Nanobody variants against a DUF5655 protein from Microvirga

A lone arginine stood out on the target, the only positively charged side chain in a site otherwise made of hydrophobic, neutral polar and acidic residues. The target was a DUF5655 domain-containing protein from Microvirga, and the binder was a nanobody. All structures and binding outcomes here were computed predictions, and nothing was measured at the bench.

The target sequence was: MSHLRAICATDAVCPEFNPDWIEQKIIRAYVQLAAGPDYLETTRTVTVARLGSFEINLTEDIEAAMAGLPRFWLKLRSRTNDAEIDSIGWHEFDEDELAAAVAFVWEVAHRLQTLH

The starting nanobody was: QWQLVESGGGLVQAGGSLRLSCTASGFTFSTYYMGWYRQTAGNEREWVALILPSGITLYADSVKGRFTISRDNAKNTVYLQMNSLKPEDTAVYYCTALRFRRGYKTVRYWGQGTPVTVSS

Numbering ran sequentially along each chain, without an antibody scheme. That arginine, target Arg28, lay on a helical face running from Gln24 to Ala35. Beside it was a largely acidic stretch, where the loop residues Glu92, Phe93 and Asp94 led into a helix bearing Glu95, Asp96 and Leu98.

In the starting model, nanobody Asp61 formed a salt bridge with target Arg28, and the framework residues Tyr37, Arg45 and Trp47 covered the helical face around target Val31 and Ala35. Of the nanobody's binding loops, CDR1 and CDR2 met the same face, while CDR3 also reached the acidic stretch. Each design was a single swap in the best sequence so far, the incumbent, and was judged against it.

The first design examined p.Phe100Ser, and predicted binding was greatly diminished. In CDR3, Phe100 had rested against target Tyr30, Phe93, Asp94 and Glu95, bridging the two parts of the site. With serine, the nanobody could not be placed reliably on the target. A small polar side chain presumably left the ring's space unfilled.

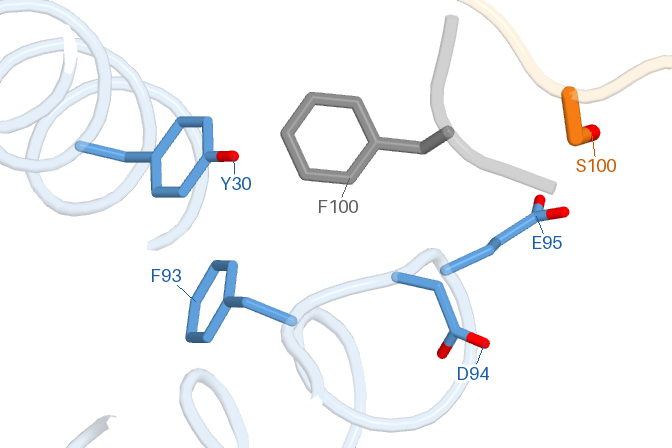
The p.Phe100Ser swap laid onto the earlier pose, with the old side chain in gray, the new one in orange, and target Tyr30, Phe93, Asp94 and Glu95 in blue. These views use one predicted model apiece and draw its polar contacts as dashes; some don't hold up in repeat predictions, and the text doesn't count them.

After p.Phe100Tyr, modelled binding deteriorated sharply. Tyrosine kept the ring that had lain between target Tyr30 and the acidic stretch and added only a hydroxyl, yet no dependable binding arrangement emerged. The likely reading was that this spot had no room, or no hydrogen-bonding partner, for a polar tip.

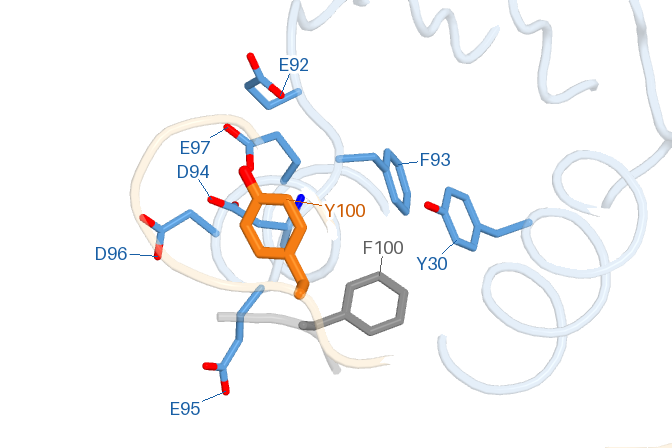
The p.Phe100Tyr swap laid onto the earlier pose, with target Tyr30 and the stretch from Glu92 to Glu97.

Against the incumbent, p.Tyr33Phe was predicted to leave the nanobody a far poorer binder. Tyr33 of CDR1 had leaned on target Ile27, and without its hydroxyl the modelled complex became uncertain. Phenylalanine should have suited an isoleucine neighbour too, so that contact did not explain the loss.

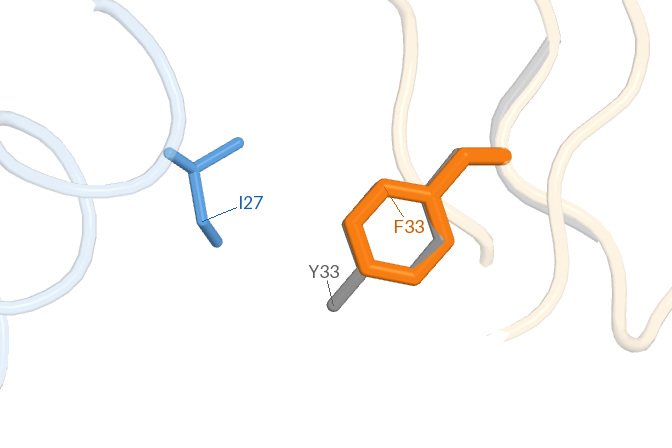
The p.Tyr33Phe swap laid onto the earlier pose, beside target Ile27.

With p.Arg108Tyr, predicted binding went up, and this design became the incumbent. Arg108 of CDR3 had lain against target Ala34 and hydrogen-bonded to its backbone. Tyrosine gave up the bond but kept the packing, and nanobody Phe100 gained contact with target Leu98. A flat ring may have covered the small, nonpolar alanine better than a flexible, charged chain did.

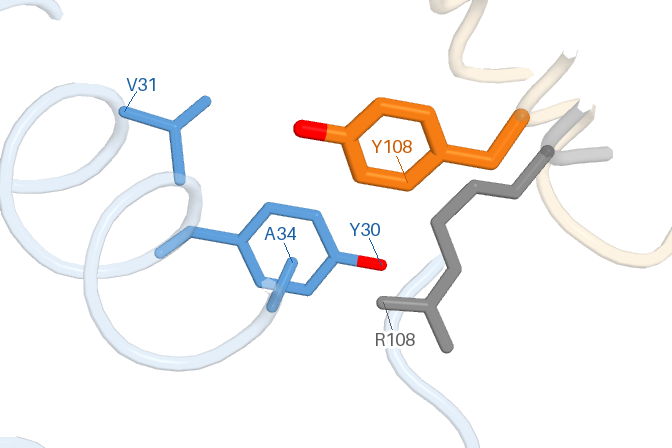
The p.Arg108Tyr swap, with target Tyr30, Val31 and Ala34.

The sequence containing p.Ile56Gln was predicted to bind much more loosely. Ile56 of CDR2 had sat against target Gln24, and its replacement left the nanobody without a convincing placement. Two glutamines can hydrogen-bond in principle, but the branched, nonpolar surface of isoleucine seemed to serve better here.

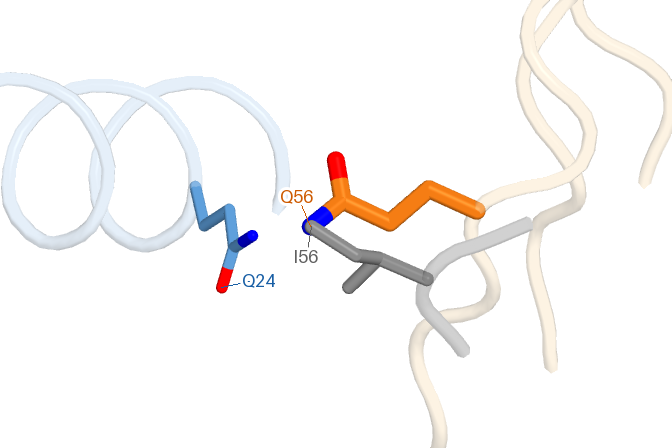
The p.Ile56Gln swap, beside target Gln24.

The swap p.Tyr59Ile made computed binding no different to speak of, and the incumbent stayed. This CDR2 residue hydrogen-bonded to target Arg28 through its own backbone, and isoleucine did the same. A bond made by the main chain can survive a change of side chain, which probably accounted for the tolerance.

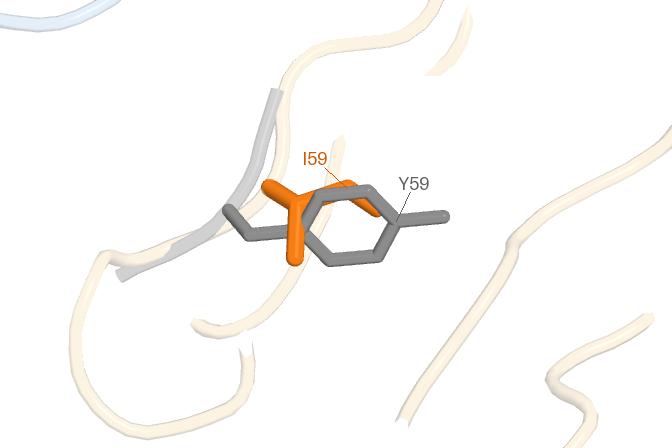
The p.Tyr59Ile swap, with no target residue close enough to be drawn.

The next design examined p.Leu52Phe, which enhanced predicted binding and was carried forward. Leu52 of CDR2 had only grazed target Gln24, whereas phenylalanine settled against both Gln24 and Ile27. Elsewhere, nanobody Tyr108 picked up target Tyr30. The larger ring apparently reached a patch of the helix that leucine had left uncovered.

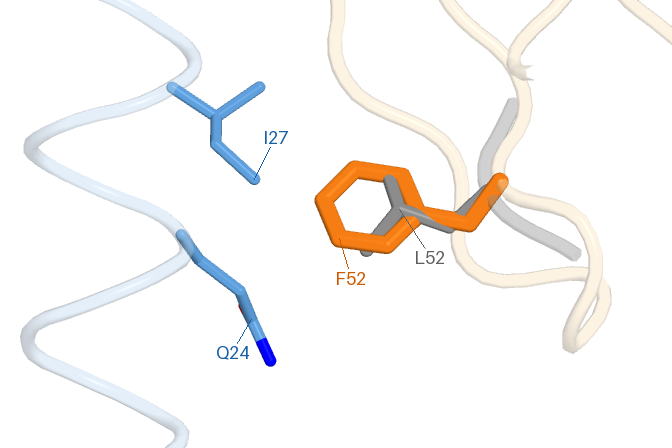
The p.Leu52Phe swap, with target Gln24 and Ile27.

After p.Tyr108Ile, modelled binding deteriorated badly. The tyrosine had spanned target Tyr30 and Ala34, and isoleucine held on to Ala34 alone. New contacts appeared, from nanobody Glu44 to target Pro37 and from nanobody Thr106 to target Tyr30, but did not make up the difference. Being hydrophobic seemed insufficient at this position without the reach of a ring.

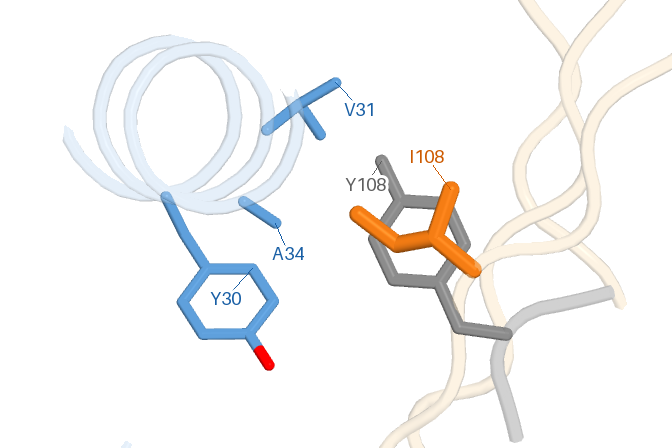
The p.Tyr108Ile swap, with target Tyr30, Val31 and Ala34.

Relative to the incumbent, p.Phe100Val was predicted to give a much poorer binder. By then Phe100 was nestled among target Ile27, Tyr30, Phe93, Asp94, Glu95 and Leu98. Valine preserved the nonpolar character but yielded no trustworthy complex, probably because it was too short to fill that hollow.

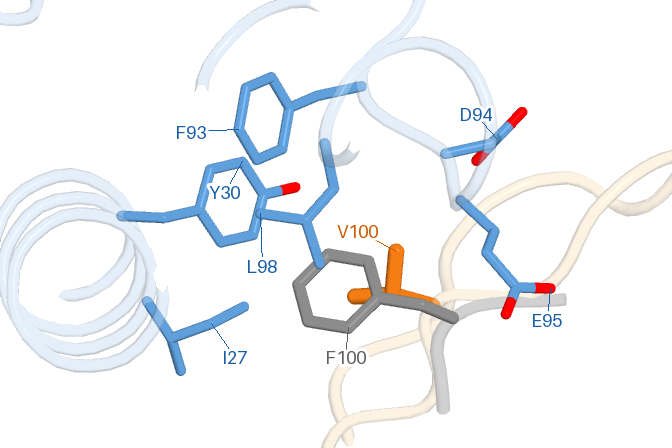
The p.Phe100Val swap, with target Ile27, Tyr30, Phe93, Asp94, Glu95 and Leu98.

With p.Arg102Tyr, predicted binding went up, giving a new incumbent. Arg102 of CDR3 had touched target Glu95 and formed a salt bridge with Asp96. Tyrosine lay against both, and the neighbouring nanobody Arg101 gained a hydrogen bond from its backbone to that of target Glu95. Salt bridges exposed to water are often worth little, and a better seating of the loop may have outweighed this one.

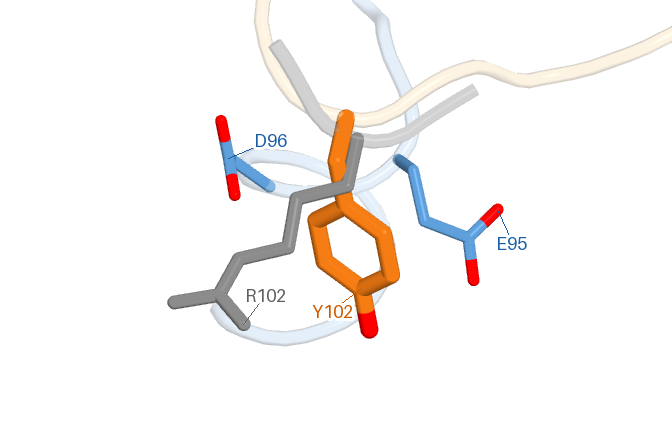
The p.Arg102Tyr swap, with target Glu95 and Asp96.

The sequence containing p.Phe52Val was expected to bind far more loosely. The swap removed the ring that had covered target Gln24 and Ile27, and the nanobody's position became uncertain. Taken with the earlier leucine, this suggested that smaller aliphatic side chains fell short of the helix from this point in CDR2.

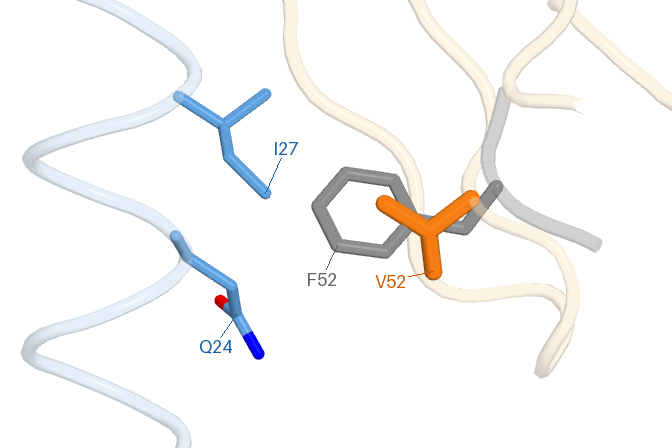
The p.Phe52Val swap, with target Gln24 and Ile27.

The swap p.Lys105Tyr made predicted binding much weaker. Lys105 of CDR3 had merely brushed target Glu92 and Asp94, and tyrosine found no lasting contact. The damage showed nearby, where nanobody Thr106 lost its hydrogen bonds to target Asp94 and nanobody Arg101 lost its backbone bond to target Glu95. The lysine may have supported the loop's shape, or supplied a helpful positive charge near the acidic residues.

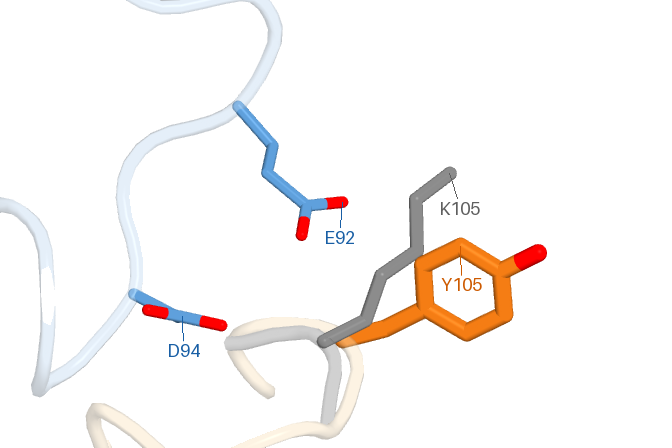
The p.Lys105Tyr swap, with target Glu92 and Asp94.

Another design examined p.Phe100Met, and computed binding was severely diminished. Methionine is nonpolar and approaches phenylalanine in size, yet it gave no credible placement either. Alongside serine, tyrosine and valine, it suggested that the hollow by target Tyr30 and Phe93 called for a flat, rigid ring without a polar tip.

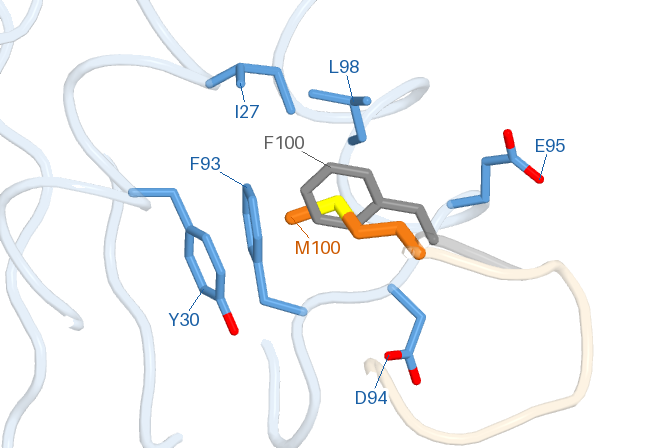
The p.Phe100Met swap, with target Ile27, Tyr30, Phe93, Asp94, Glu95 and Leu98.

After p.Tyr102Asp, modelled binding remained comparable, and the incumbent kept its tyrosine. Aspartate still touched target Glu95, but brought a negative charge close to target Asp96. The contacts did not explain why that cost so little. The result did caution against crediting the ring for the earlier gain, which may have owed more to removing arginine.

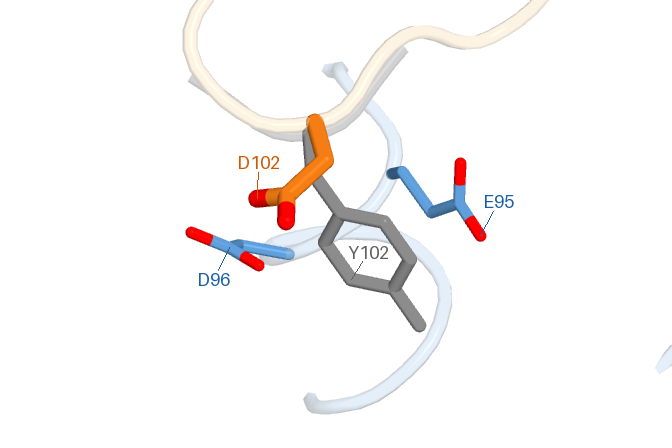
The p.Tyr102Asp swap, with target Glu95 and Asp96.

Against the incumbent, p.Tyr108Asp was predicted to leave a far poorer binder. Where tyrosine had covered target Tyr30 and Ala34, aspartate made no persistent contact, and the whole nanobody shifted. Its Tyr37 lost packing with target Val31, its Trp47 left target Gln32, and its Arg101 lost the bond to target Glu95, while its Lys64 came near the like charge of target Arg28. A short, charged side chain was presumably a poor match for this largely nonpolar patch.

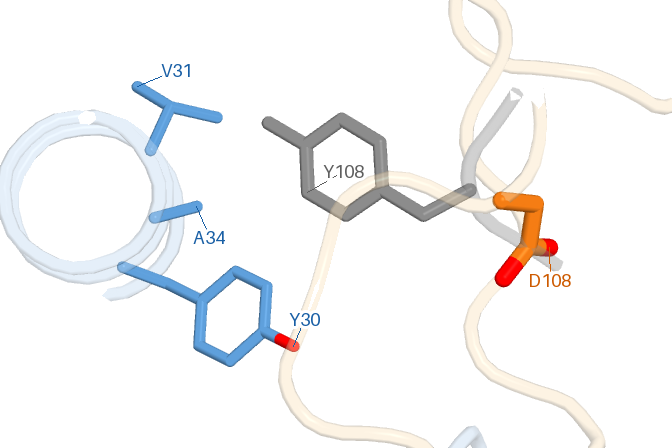
The p.Tyr108Asp swap, with target Tyr30, Val31 and Ala34.

With p.Gly103Arg, predicted binding stayed about where it was, and the swap was not kept. Glycine at this CDR3 position had made only glancing contact with target Asp96, and arginine did no more. Putting an opposite charge in the neighbourhood was not enough to produce a salt bridge.

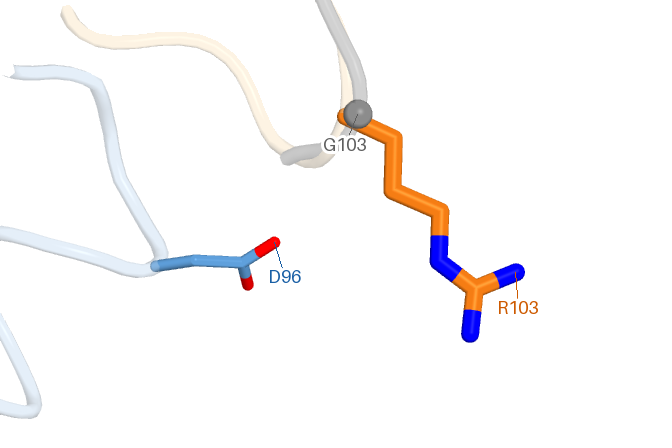
The p.Gly103Arg swap, beside target Asp96.

The sequence containing p.Thr106Lys was predicted to bind much more loosely. Thr106 of CDR3 had hydrogen-bonded to the backbone of target Phe93, and to target Asp94 through both its main chain and its side chain. Lysine traded these for packing and a hydrogen bond with target Tyr30. Meanwhile nanobody Phe100 lost target Ile27, and nanobody Arg101 and Tyr102 lost their hold on target Glu95. The short threonine had probably pinned CDR3 to the target loop in a way that a long lysine could not, despite its complementary charge.

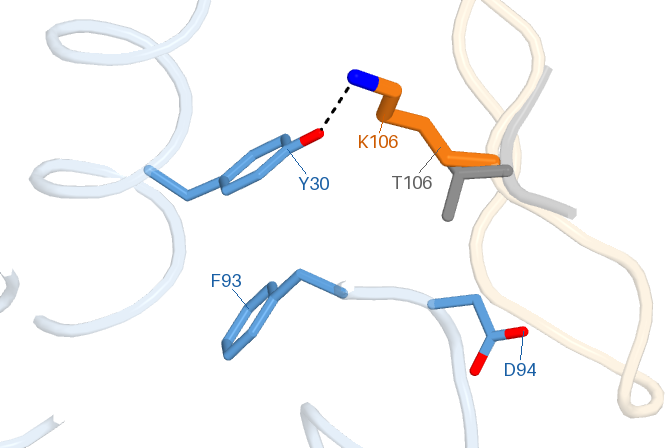
The p.Thr106Lys swap, with target Tyr30, Phe93 and Asp94.

The best design overall was p.Leu52Phe + p.Arg102Tyr + p.Arg108Tyr. It was predicted to bind far better than the starting nanobody, and its interface was modelled with confidence.

Its sequence was: QWQLVESGGGLVQAGGSLRLSCTASGFTFSTYYMGWYRQTAGNEREWVALIFPSGITLYADSVKGRFTISRDNAKNTVYLQMNSLKPEDTAVYYCTALRFRYGYKTVYYWGQGTPVTVSS

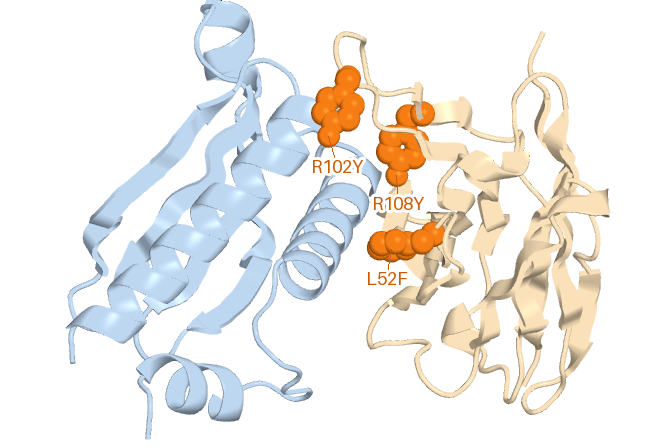
The whole final complex, with the target in pale blue, the nanobody in pale orange, and the side chains changed by p.Leu52Phe + p.Arg102Tyr + p.Arg108Tyr as orange spheres.

So what did this target want from a binder? The predictions favored aromatic rings along its helical face: nanobody Phe100 in the hollow between that face and the acidic stretch, Phe52 over target Gln24 and Ile27, and Tyr108 over target Tyr30 and Ala34. They also favored keeping the nanobody's Tyr33 with its hydroxyl, its nonpolar Ile56, and its Lys105 and hydrogen-bonding Thr106 beside the target loop. The framework packing around target Val31 and the salt bridge to target Arg28 were present in both the starting and final models, though no swap tested them.

Nanobody positions 59 and 103 tolerated the swaps tried, and position 102 did about as well with aspartate as with tyrosine. The predictions argued against replacing the rings at 52, 100 and 108 with nonaromatic side chains, against adding a hydroxyl at 100, and against assuming that an acidic surface would reward extra positive charge. They leaned instead toward close fit, and toward preserving the hydrogen bonds that held CDR3 against the target.